The target is an HPt domain-containing protein from Puccinia striiformis, possibly a single domain of it, with the sequence: MPVIEEIVQEYGEAHLEIFIQAYLRRCDSTIRAMEEFFQRGDLSRLAAQAAKLQRWSAALGLNRVYGLSTQILIQSGSNPMNHEEEQIGGKIKLLTRQNARAIQALRQILANRRT

The starting design is a 69-residue minibinder with the sequence: SKLYLFLLTSPEGRKFIAKMNRSLFASDLEEEAKELGVSKLTKEQIDKVADKAVEFMAEKNKEIAKALQ

Predicted structure:
């Protein structure tokens, strides 16, 4: 996570904690909103949530969350056929799993730096 | 609907995406800082994080654009 390390060097430990805590506070509700909008067929609001997660994951250097958010954004911004819609659903499930790994890593970073 | 993908395929389009996302992320950061009860982040601190996010995005979006060719 080079972006996280760089932020600590430039902004101090307290500022890194703020950005990590913002992500940890909001990431699950953002992904839940993506799943809900997908189930409703509201692809424009799905795209908006994917773009938000894209920006937050970029700020924290979360490569896999960023990649999946970007793929979902691209697919939800087009006019997907039924096959492509099944791919979006699968990507949201994969995103949930990758986000769980990101949460674990971010909490470990906080624990290591507070002590 | 295909505008984001079209913009990804050129350096000018990627610069436009970066500029748009920098502005949106600065607004996102201000909103989230208020919700966390940390209203004392300066605009300079928010802008620095937004700049770093845009740098990450620029690198990754070049990789994505190549994969789409």
């Amino acid at each position: 996570m080079p972006v996280i390390e760089e932020i600590v060097q430039e902004y101090g430990e307290a500022h890194l904690e703020i950005f990590i805590q913002a992500y940890l506070r909001r990431c699950d509700s953002t992904i839940r909103a993506m799943e809900e909008f997908f189930q409703r067929g509201d692809l424009s609001r799905l795209a908006a949530q994917a773009a938000k997660l894209q920006r937050w994951s970029a700020a924290l250097g979360l490569n896999r969350v960023y990649g999946l958010s970007t793929q979902i954004l691209i697919q939800s911004g087009s006019n997907p056929m039924n096959h492509e819609e099944e791919q979006i659903g699968g990507k949201i499930k994969l995103l949930t799993r990758q986000n769980a790994r990101a949460i674990q890593a971010l909490r470990q970073i906080l624990a290591n730096r507070r002590t | 609907s295909k505008l984001y993908l079209f913009l990804l395929t050129s350096p000018e389009g990627r610069k436009f995406i970066a500029k748009m996302n920098r502005s949106l992320f600065a607004s996102d950061l201000e909103e989230e800082a208020k919700e966390l009860g940390v209203s004392k982040l300066t605009k300079e601190q928010i802008d620095k994080v937004a700049d770093k996010a845009v740098e990450f995005m620029a690198e990754k979006n070049k990789e994505i654009a190549k994969a789409l060719q």

The site is largely helical. It combines nonpolar and aromatic target residues, including Phe19, Trp56, Ala58, Ala59 and Tyr66, with the charged side chains of Glu10, Arg26 and Arg55. The binder covers it mainly with its second and third helices, while its first helix reaches target Leu73 and Ile74.

All structures and effects on binding described here are computed, so they are plausible estimates and not measurements. Each candidate is made from, and compared with, the best design so far, called the reference.

## Candidate 1: A53W

A53W is likely a major setback for binding. In the third helix, binder Ala53 sits against target Ala58 and Ala59, whereas the tryptophan variant cannot be placed on the target with confidence. The rigid indole ring is probably too large for this closely packed spot. The starting design remains the reference.

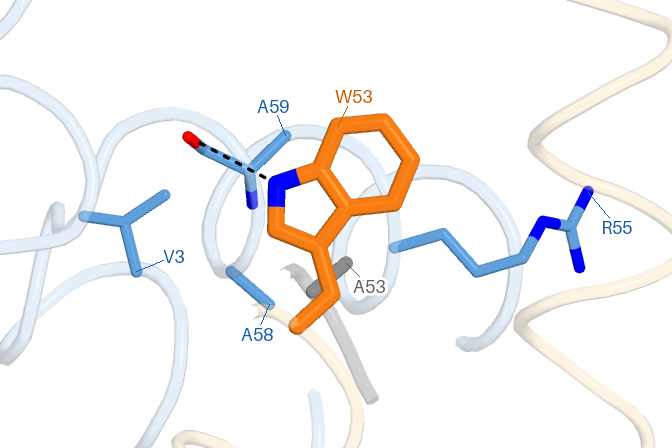
A53W beside target Arg55, Ala58 and Ala59, with the old side chain in gray, the new one in orange and target residues in blue. Each close-up shows one of several predicted models, with close polar atoms joined by dashes; a bond that most other predictions lack is treated as absent in the text.

## Candidate 2: V49F

Should V49F be made, recognition of the target is predicted to continue essentially unaltered. Binder Val49, in the third helix, contacts target Tyr11 and Phe19, and phenylalanine extends this to Ile7 and Ala59. Elsewhere, binder Leu8 loses target Ile74. The wider nonpolar contact brings no evident net gain, and the mutation is not kept.

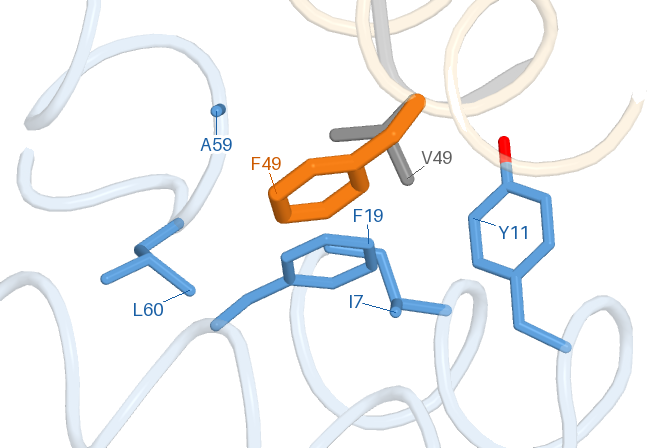
V49F among target Ile7, Tyr11, Phe19 and Ala59.

## Candidate 3: F56I

The F56I variant's affinity is estimated to be close to that of the reference. Binder Phe56, in the third helix, lies across target Ala58, Gly61, Asn63 and Tyr66, while isoleucine meets only Val3. That so much contact can be given up suggests that the ring is not essential. The reference is unchanged.

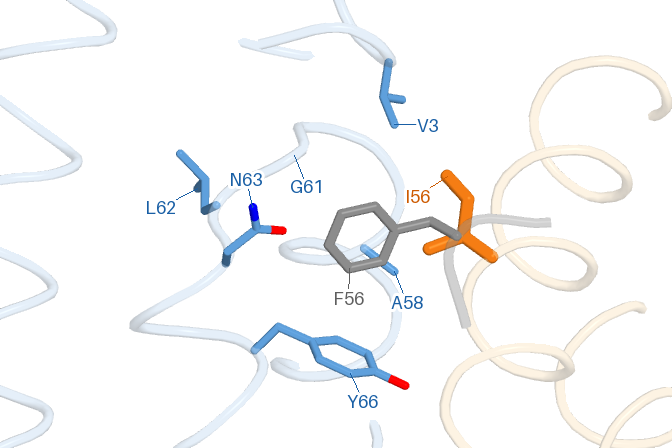
F56I with target Val3, Ala58, Gly61, Asn63 and Tyr66.

## Candidate 4: D28E

Given D28E, the candidate is expected to surpass the reference in binding. Binder Asp28, in the second helix, forms a salt bridge with target Arg55. Glutamate preserves the bridge, rests against target Lys52 and Trp56, and hydrogen-bonds to Trp56. Its extra methylene plausibly lets the carboxylate reach the indole NH without leaving the arginine. D28E is carried forward.

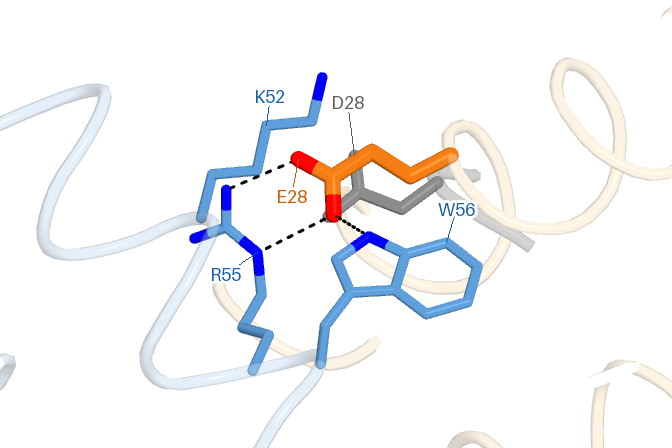
D28E beside target Lys52, Arg55 and Trp56.

## Candidate 5: S1N

The likely effect of S1N is that binding gets weaker. In the reference, the binder's N-terminal Ser1 makes backbone-to-backbone hydrogen bonds with target Gly77 and Ser78. Asparagine only grazes the target around Leu73, Ile74 and Gly77. Since the lost bonds belong to the main chain, the side chain presumably acts indirectly, by shifting the terminus. Serine is retained.

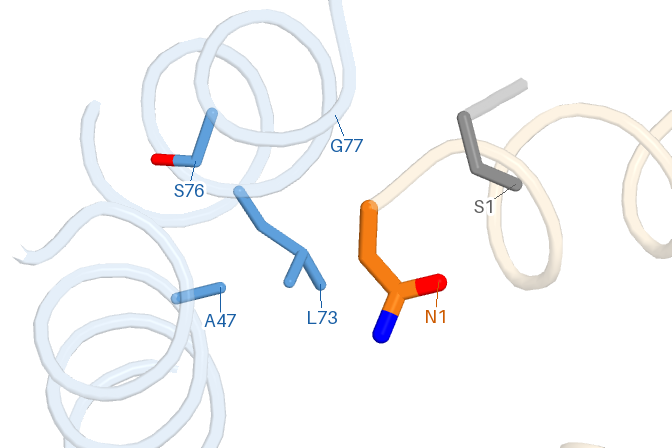
S1N near target Ala47, Leu73, Ser76 and Gly77, with the old binder laid onto the new pose.

## Candidate 6: A53M

Binding after A53M is predicted to be stronger. Methionine keeps the contacts of binder Ala53 with target Ala58 and Ala59 and also reaches Arg55, which binder Met57 ceases to touch. Binder Lys60 regains a hydrogen bond to target Asn63. The contrast with tryptophan suggests that this space admits a slender, flexible chain but not a broad ring. A53M joins D28E in the reference.

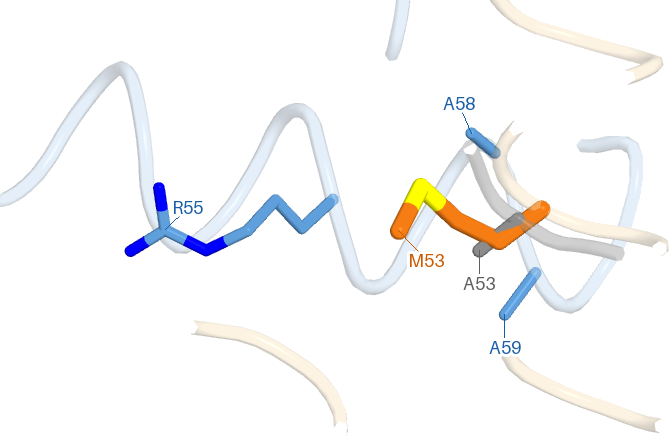
A53M against target Arg55, Ala58 and Ala59.

## Candidate 7: L29R, L36V and K48Q

Together, L29R, L36V and K48Q are likely a severe setback. In the binder's second helix, Leu29 lies against target Phe19 and Trp56, while Leu36 only brushes Ile18 and Arg25. In the third, Lys48 contacts target Tyr11 and bonds to it through its backbone. No reliable bound arrangement emerges for the variant. A charge forced into the aromatic patch at position 29 is a plausible cause, but the mutations are not tested separately. None is kept.

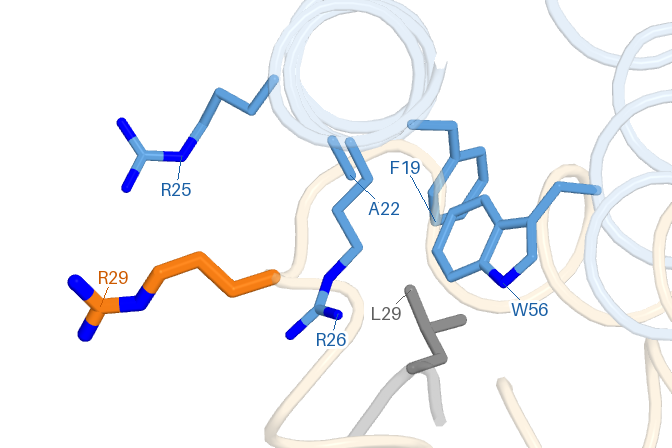
L29R near target Phe19, Arg25, Arg26 and Trp56, with the variant laid onto the earlier design's pose.

## Candidate 8: F25Q

Should F25Q be made, recognition of the target is expected to deteriorate sharply. Binder Phe25, in the second helix, nestles against target Arg55, Trp56 and Ala59. Glutamine offers only a hydrogen bond to the backbone of Arg55, which apparently cannot repay the loss of a buried nonpolar ring. Phenylalanine stays.

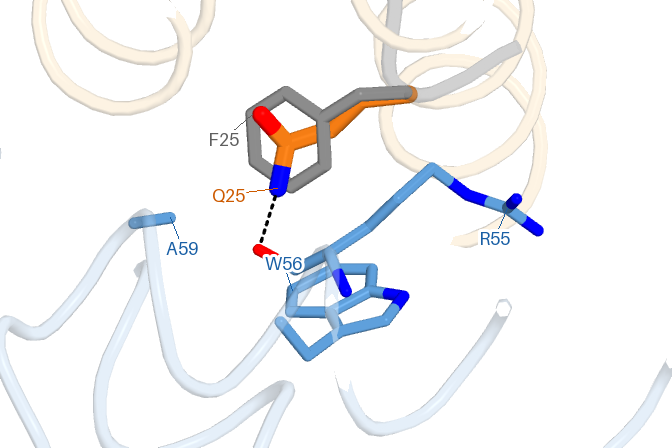
F25Q with target Arg55, Trp56 and Ala59.

## Candidate 9: N61Q

The N61Q variant's affinity is estimated to be higher than that of the reference. Binder Asn61, in the third helix, hydrogen-bonds to target Tyr66, whereas glutamine has no persistent partner on the target. The contacts therefore do not explain the gain, although glutamine's greater helix propensity may contribute. N61Q is carried forward.

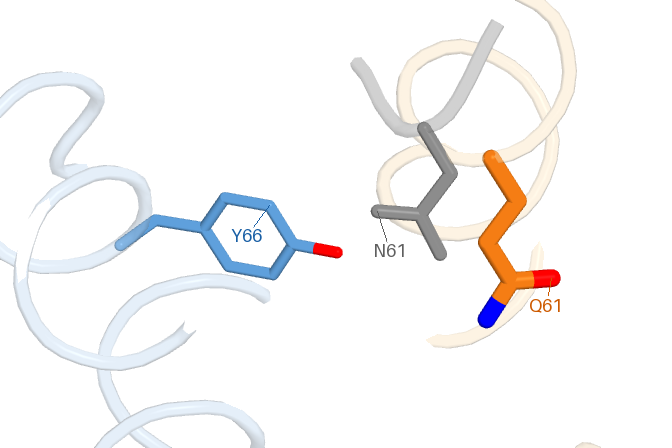
N61Q beside target Tyr66.

## Candidate 10: M20I, Q45V and V49K

Given M20I, Q45V and V49K, the candidate is expected to bind better than the reference. Binder position 20, in the second helix, makes no lasting target contact before or after. In the third helix, position 45 exchanges target His15 for Tyr11. Binder Lys49 keeps valine's contacts with target Tyr11 and Phe19 and adds Ile7 and Ala59. It also hydrogen-bonds to the backbone of Ala59 and, through its own backbone, to Tyr11. Nearby, binder Lys48 gains a salt bridge with target Glu10.

Lysine may suit this spot because its hydrocarbon stem can pack while its amine reaches a carbonyl. No single mutation can be credited, however, and all three enter the reference.

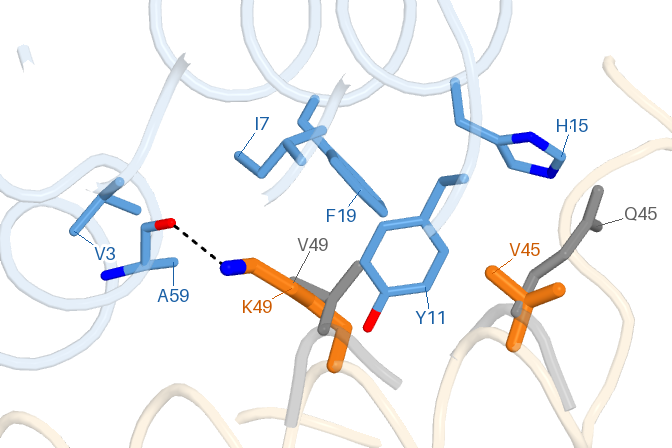
V49K and Q45V among target Ile7, Tyr11, His15, Phe19 and Ala59.

## Candidate 11: F56Y

F56Y is likely neutral for binding. Tyrosine retains the contacts of binder Phe56 with target Val3, Ala58, Gly61 and Tyr66, and adds a hydrogen bond to Asn63. Such a bond may do little more than replace one to water, and binder Leu36 meanwhile loses target Gln21 and Ala22. The mutation is not adopted.

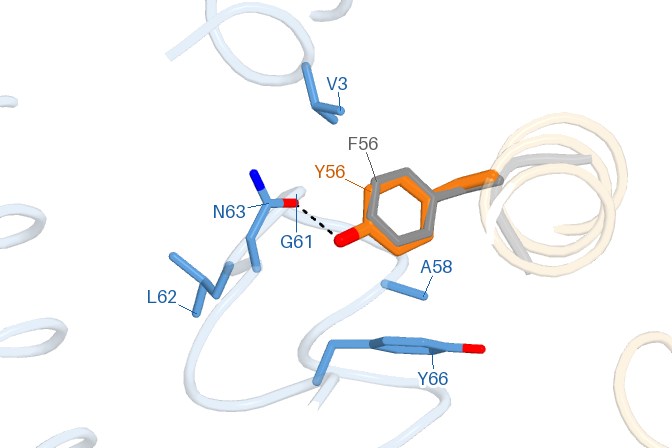
F56Y with target Val3, Ala58, Gly61, Asn63 and Tyr66.

## Candidate 12: T9K

With T9K, recognition of the target is predicted to remain much as it is. Neither threonine nor lysine at this position in the binder's first helix engages the target steadily, which fits the lack of effect despite small shifts in contact elsewhere. The reference keeps Thr9.

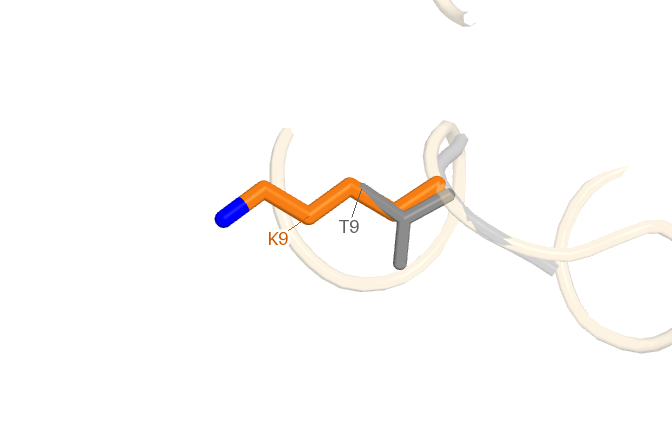
T9K, with no target residue close enough to be drawn.

## Candidate 13: L24I

The estimated affinity of the L24I variant is similar to that of the reference. Binder Leu24, in the second helix, leans on target Arg55, and isoleucine does the same. Either isomer seems able to cover the nonpolar part of the arginine. Leucine is retained.

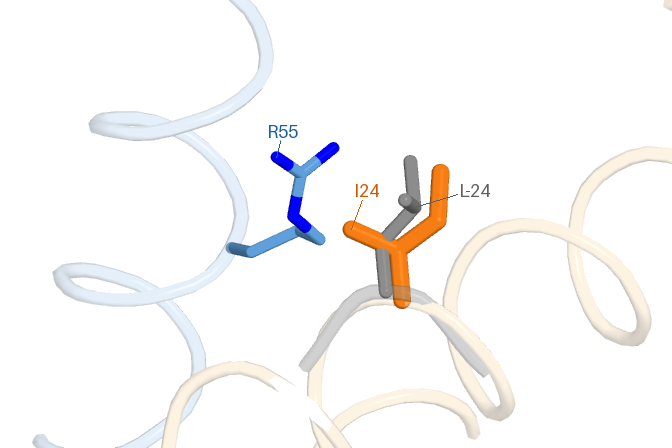
L24I beside target Arg55.

## Candidate 14: A58Q

Given A58Q, the candidate is expected to roughly equal the reference in binding. The binder's own Ala58, in the third helix, makes no sustained contact with the target, and neither does glutamine. A new contact between binder Lys2 and target Ser78 brings no apparent advantage, and the reference stands.

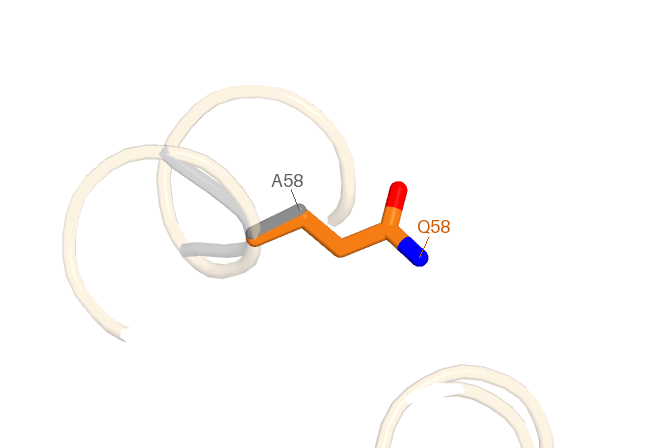
A58Q on the binder, with no target residue near enough to be shown.

## Candidate 15: K52T

The likely effect of K52T is that binding gets neither stronger nor weaker. Binder Lys52, in the third helix, forms salt bridges with target Glu6 and Glu10, while threonine merely skims Tyr11. These bridges may be worth little because water competes for the charges, or because binder Lys48 already pairs with Glu10. The mutation is not kept.

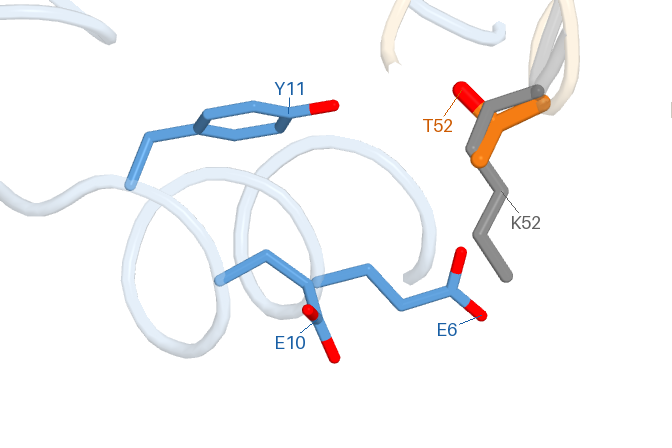
K52T near target Glu6, Glu10 and Tyr11.

## Candidate 16: F56I

Binding after F56I, now made in the updated reference, is predicted to be about the same. Isoleucine holds on to target Val3 and Ala58 but gives up Gly61 and Tyr66. Together with the earlier isoleucine and tyrosine candidates, this suggests that binder position 56 tolerates sizeable hydrophobic side chains of different shapes. Phe56 remains.

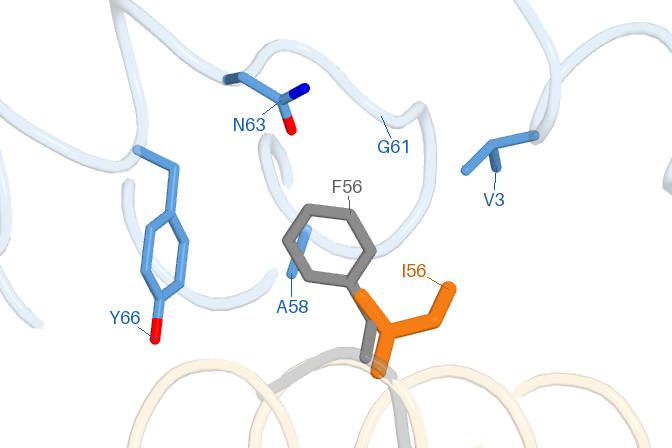
F56I among target Val3, Ala58, Gly61, Asn63 and Tyr66.

## Candidate 17: K40E

K40E likely makes little difference to binding. Binder Lys40, in the loop between the second and third helices, hydrogen-bonds through its backbone to target His15. Glutamate preserves that bond and adds packing against His15 and Ile18. A main-chain bond needs no particular charge, which may explain why the reversal is tolerated. It is not carried forward.

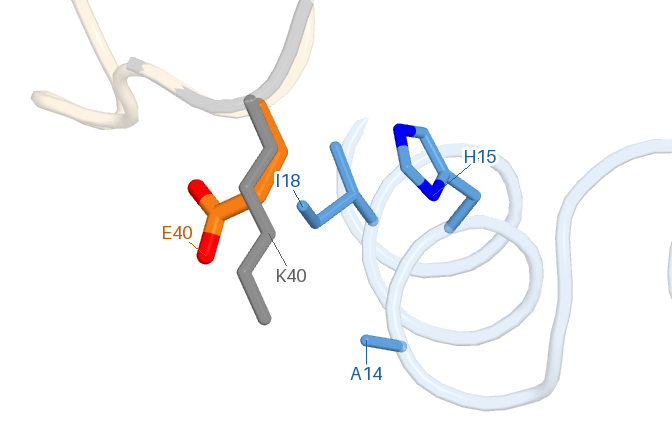
K40E beside target Ala14, His15 and Ile18.

## Candidate 18: K52R

Should K52R be made, recognition of the target is expected to be largely unaltered. Arginine at binder position 52 keeps the salt bridge with target Glu10 but not that with Glu6, and binder Lys48 loses its own bridge to Glu10. As with threonine, the exact charge pairing here appears to matter little. The reference is unchanged.

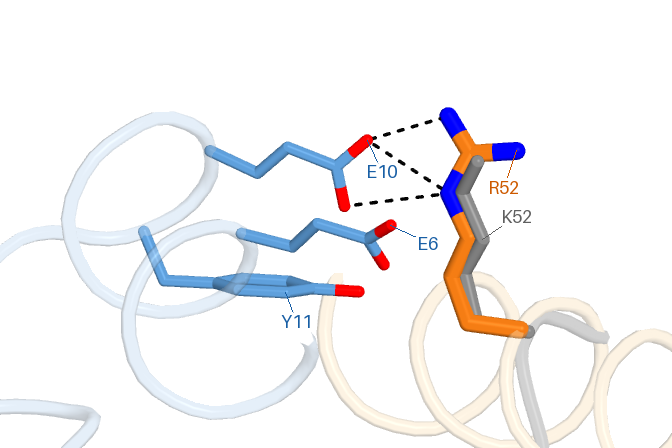
K52R near target Glu6, Glu10 and Tyr11.

## The resulting design and the target's preferences

The best design overall is candidate 10, which carries M20I, D28E, Q45V, V49K, A53M and N61Q. It is predicted to bind far better than the starting design, and its interface is modelled with confidence.

Its sequence is: SKLYLFLLTSPEGRKFIAKINRSLFASELEEEAKELGVSKLTKEVIDKKADKMVEFMAEKQKEIAKALQ

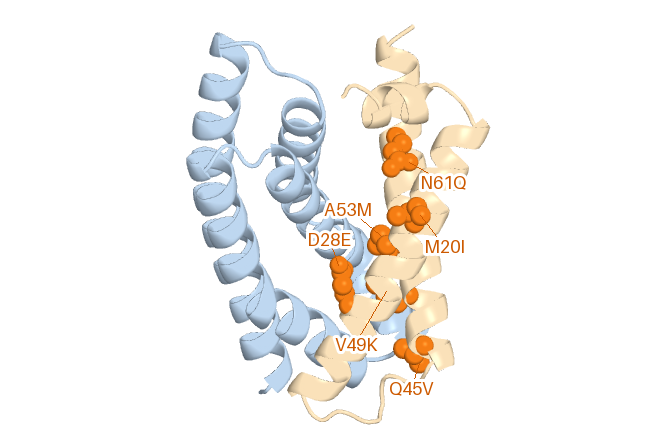
The whole final complex, with the target in pale blue, the binder in pale orange and the side chains that differ from the start as orange spheres.

The predictions favor a binder that fits closely around target Arg55, Trp56, Ala58 and Ala59. This means a nonpolar ring at binder position 25, an acid at 28 long enough to engage both Arg55 and Trp56, and a flexible hydrophobic chain such as methionine at 53. Binder Leu29 against target Phe19 and Trp56, and binder Val45 and Lys49 around target Tyr11, also appear suitable, although that evidence comes from combined mutations. Serine is preferred to asparagine at position 1, and glutamine to asparagine at 61. Binder Glu32 and Glu35 complement the basic patch of target Arg25 and Arg26, but their importance is untested.

The predictions disfavor a bulky ring at position 53, a polar replacement for Phe25 and, less certainly, a positive charge at 29. The substitutions tried at binder positions 9, 24, 40, 52, 56 and 58 leave expected binding about the same, even when they add a hydrogen bond or remove a salt bridge. Against this target, the location and fit of a contact appear to matter more than its mere presence.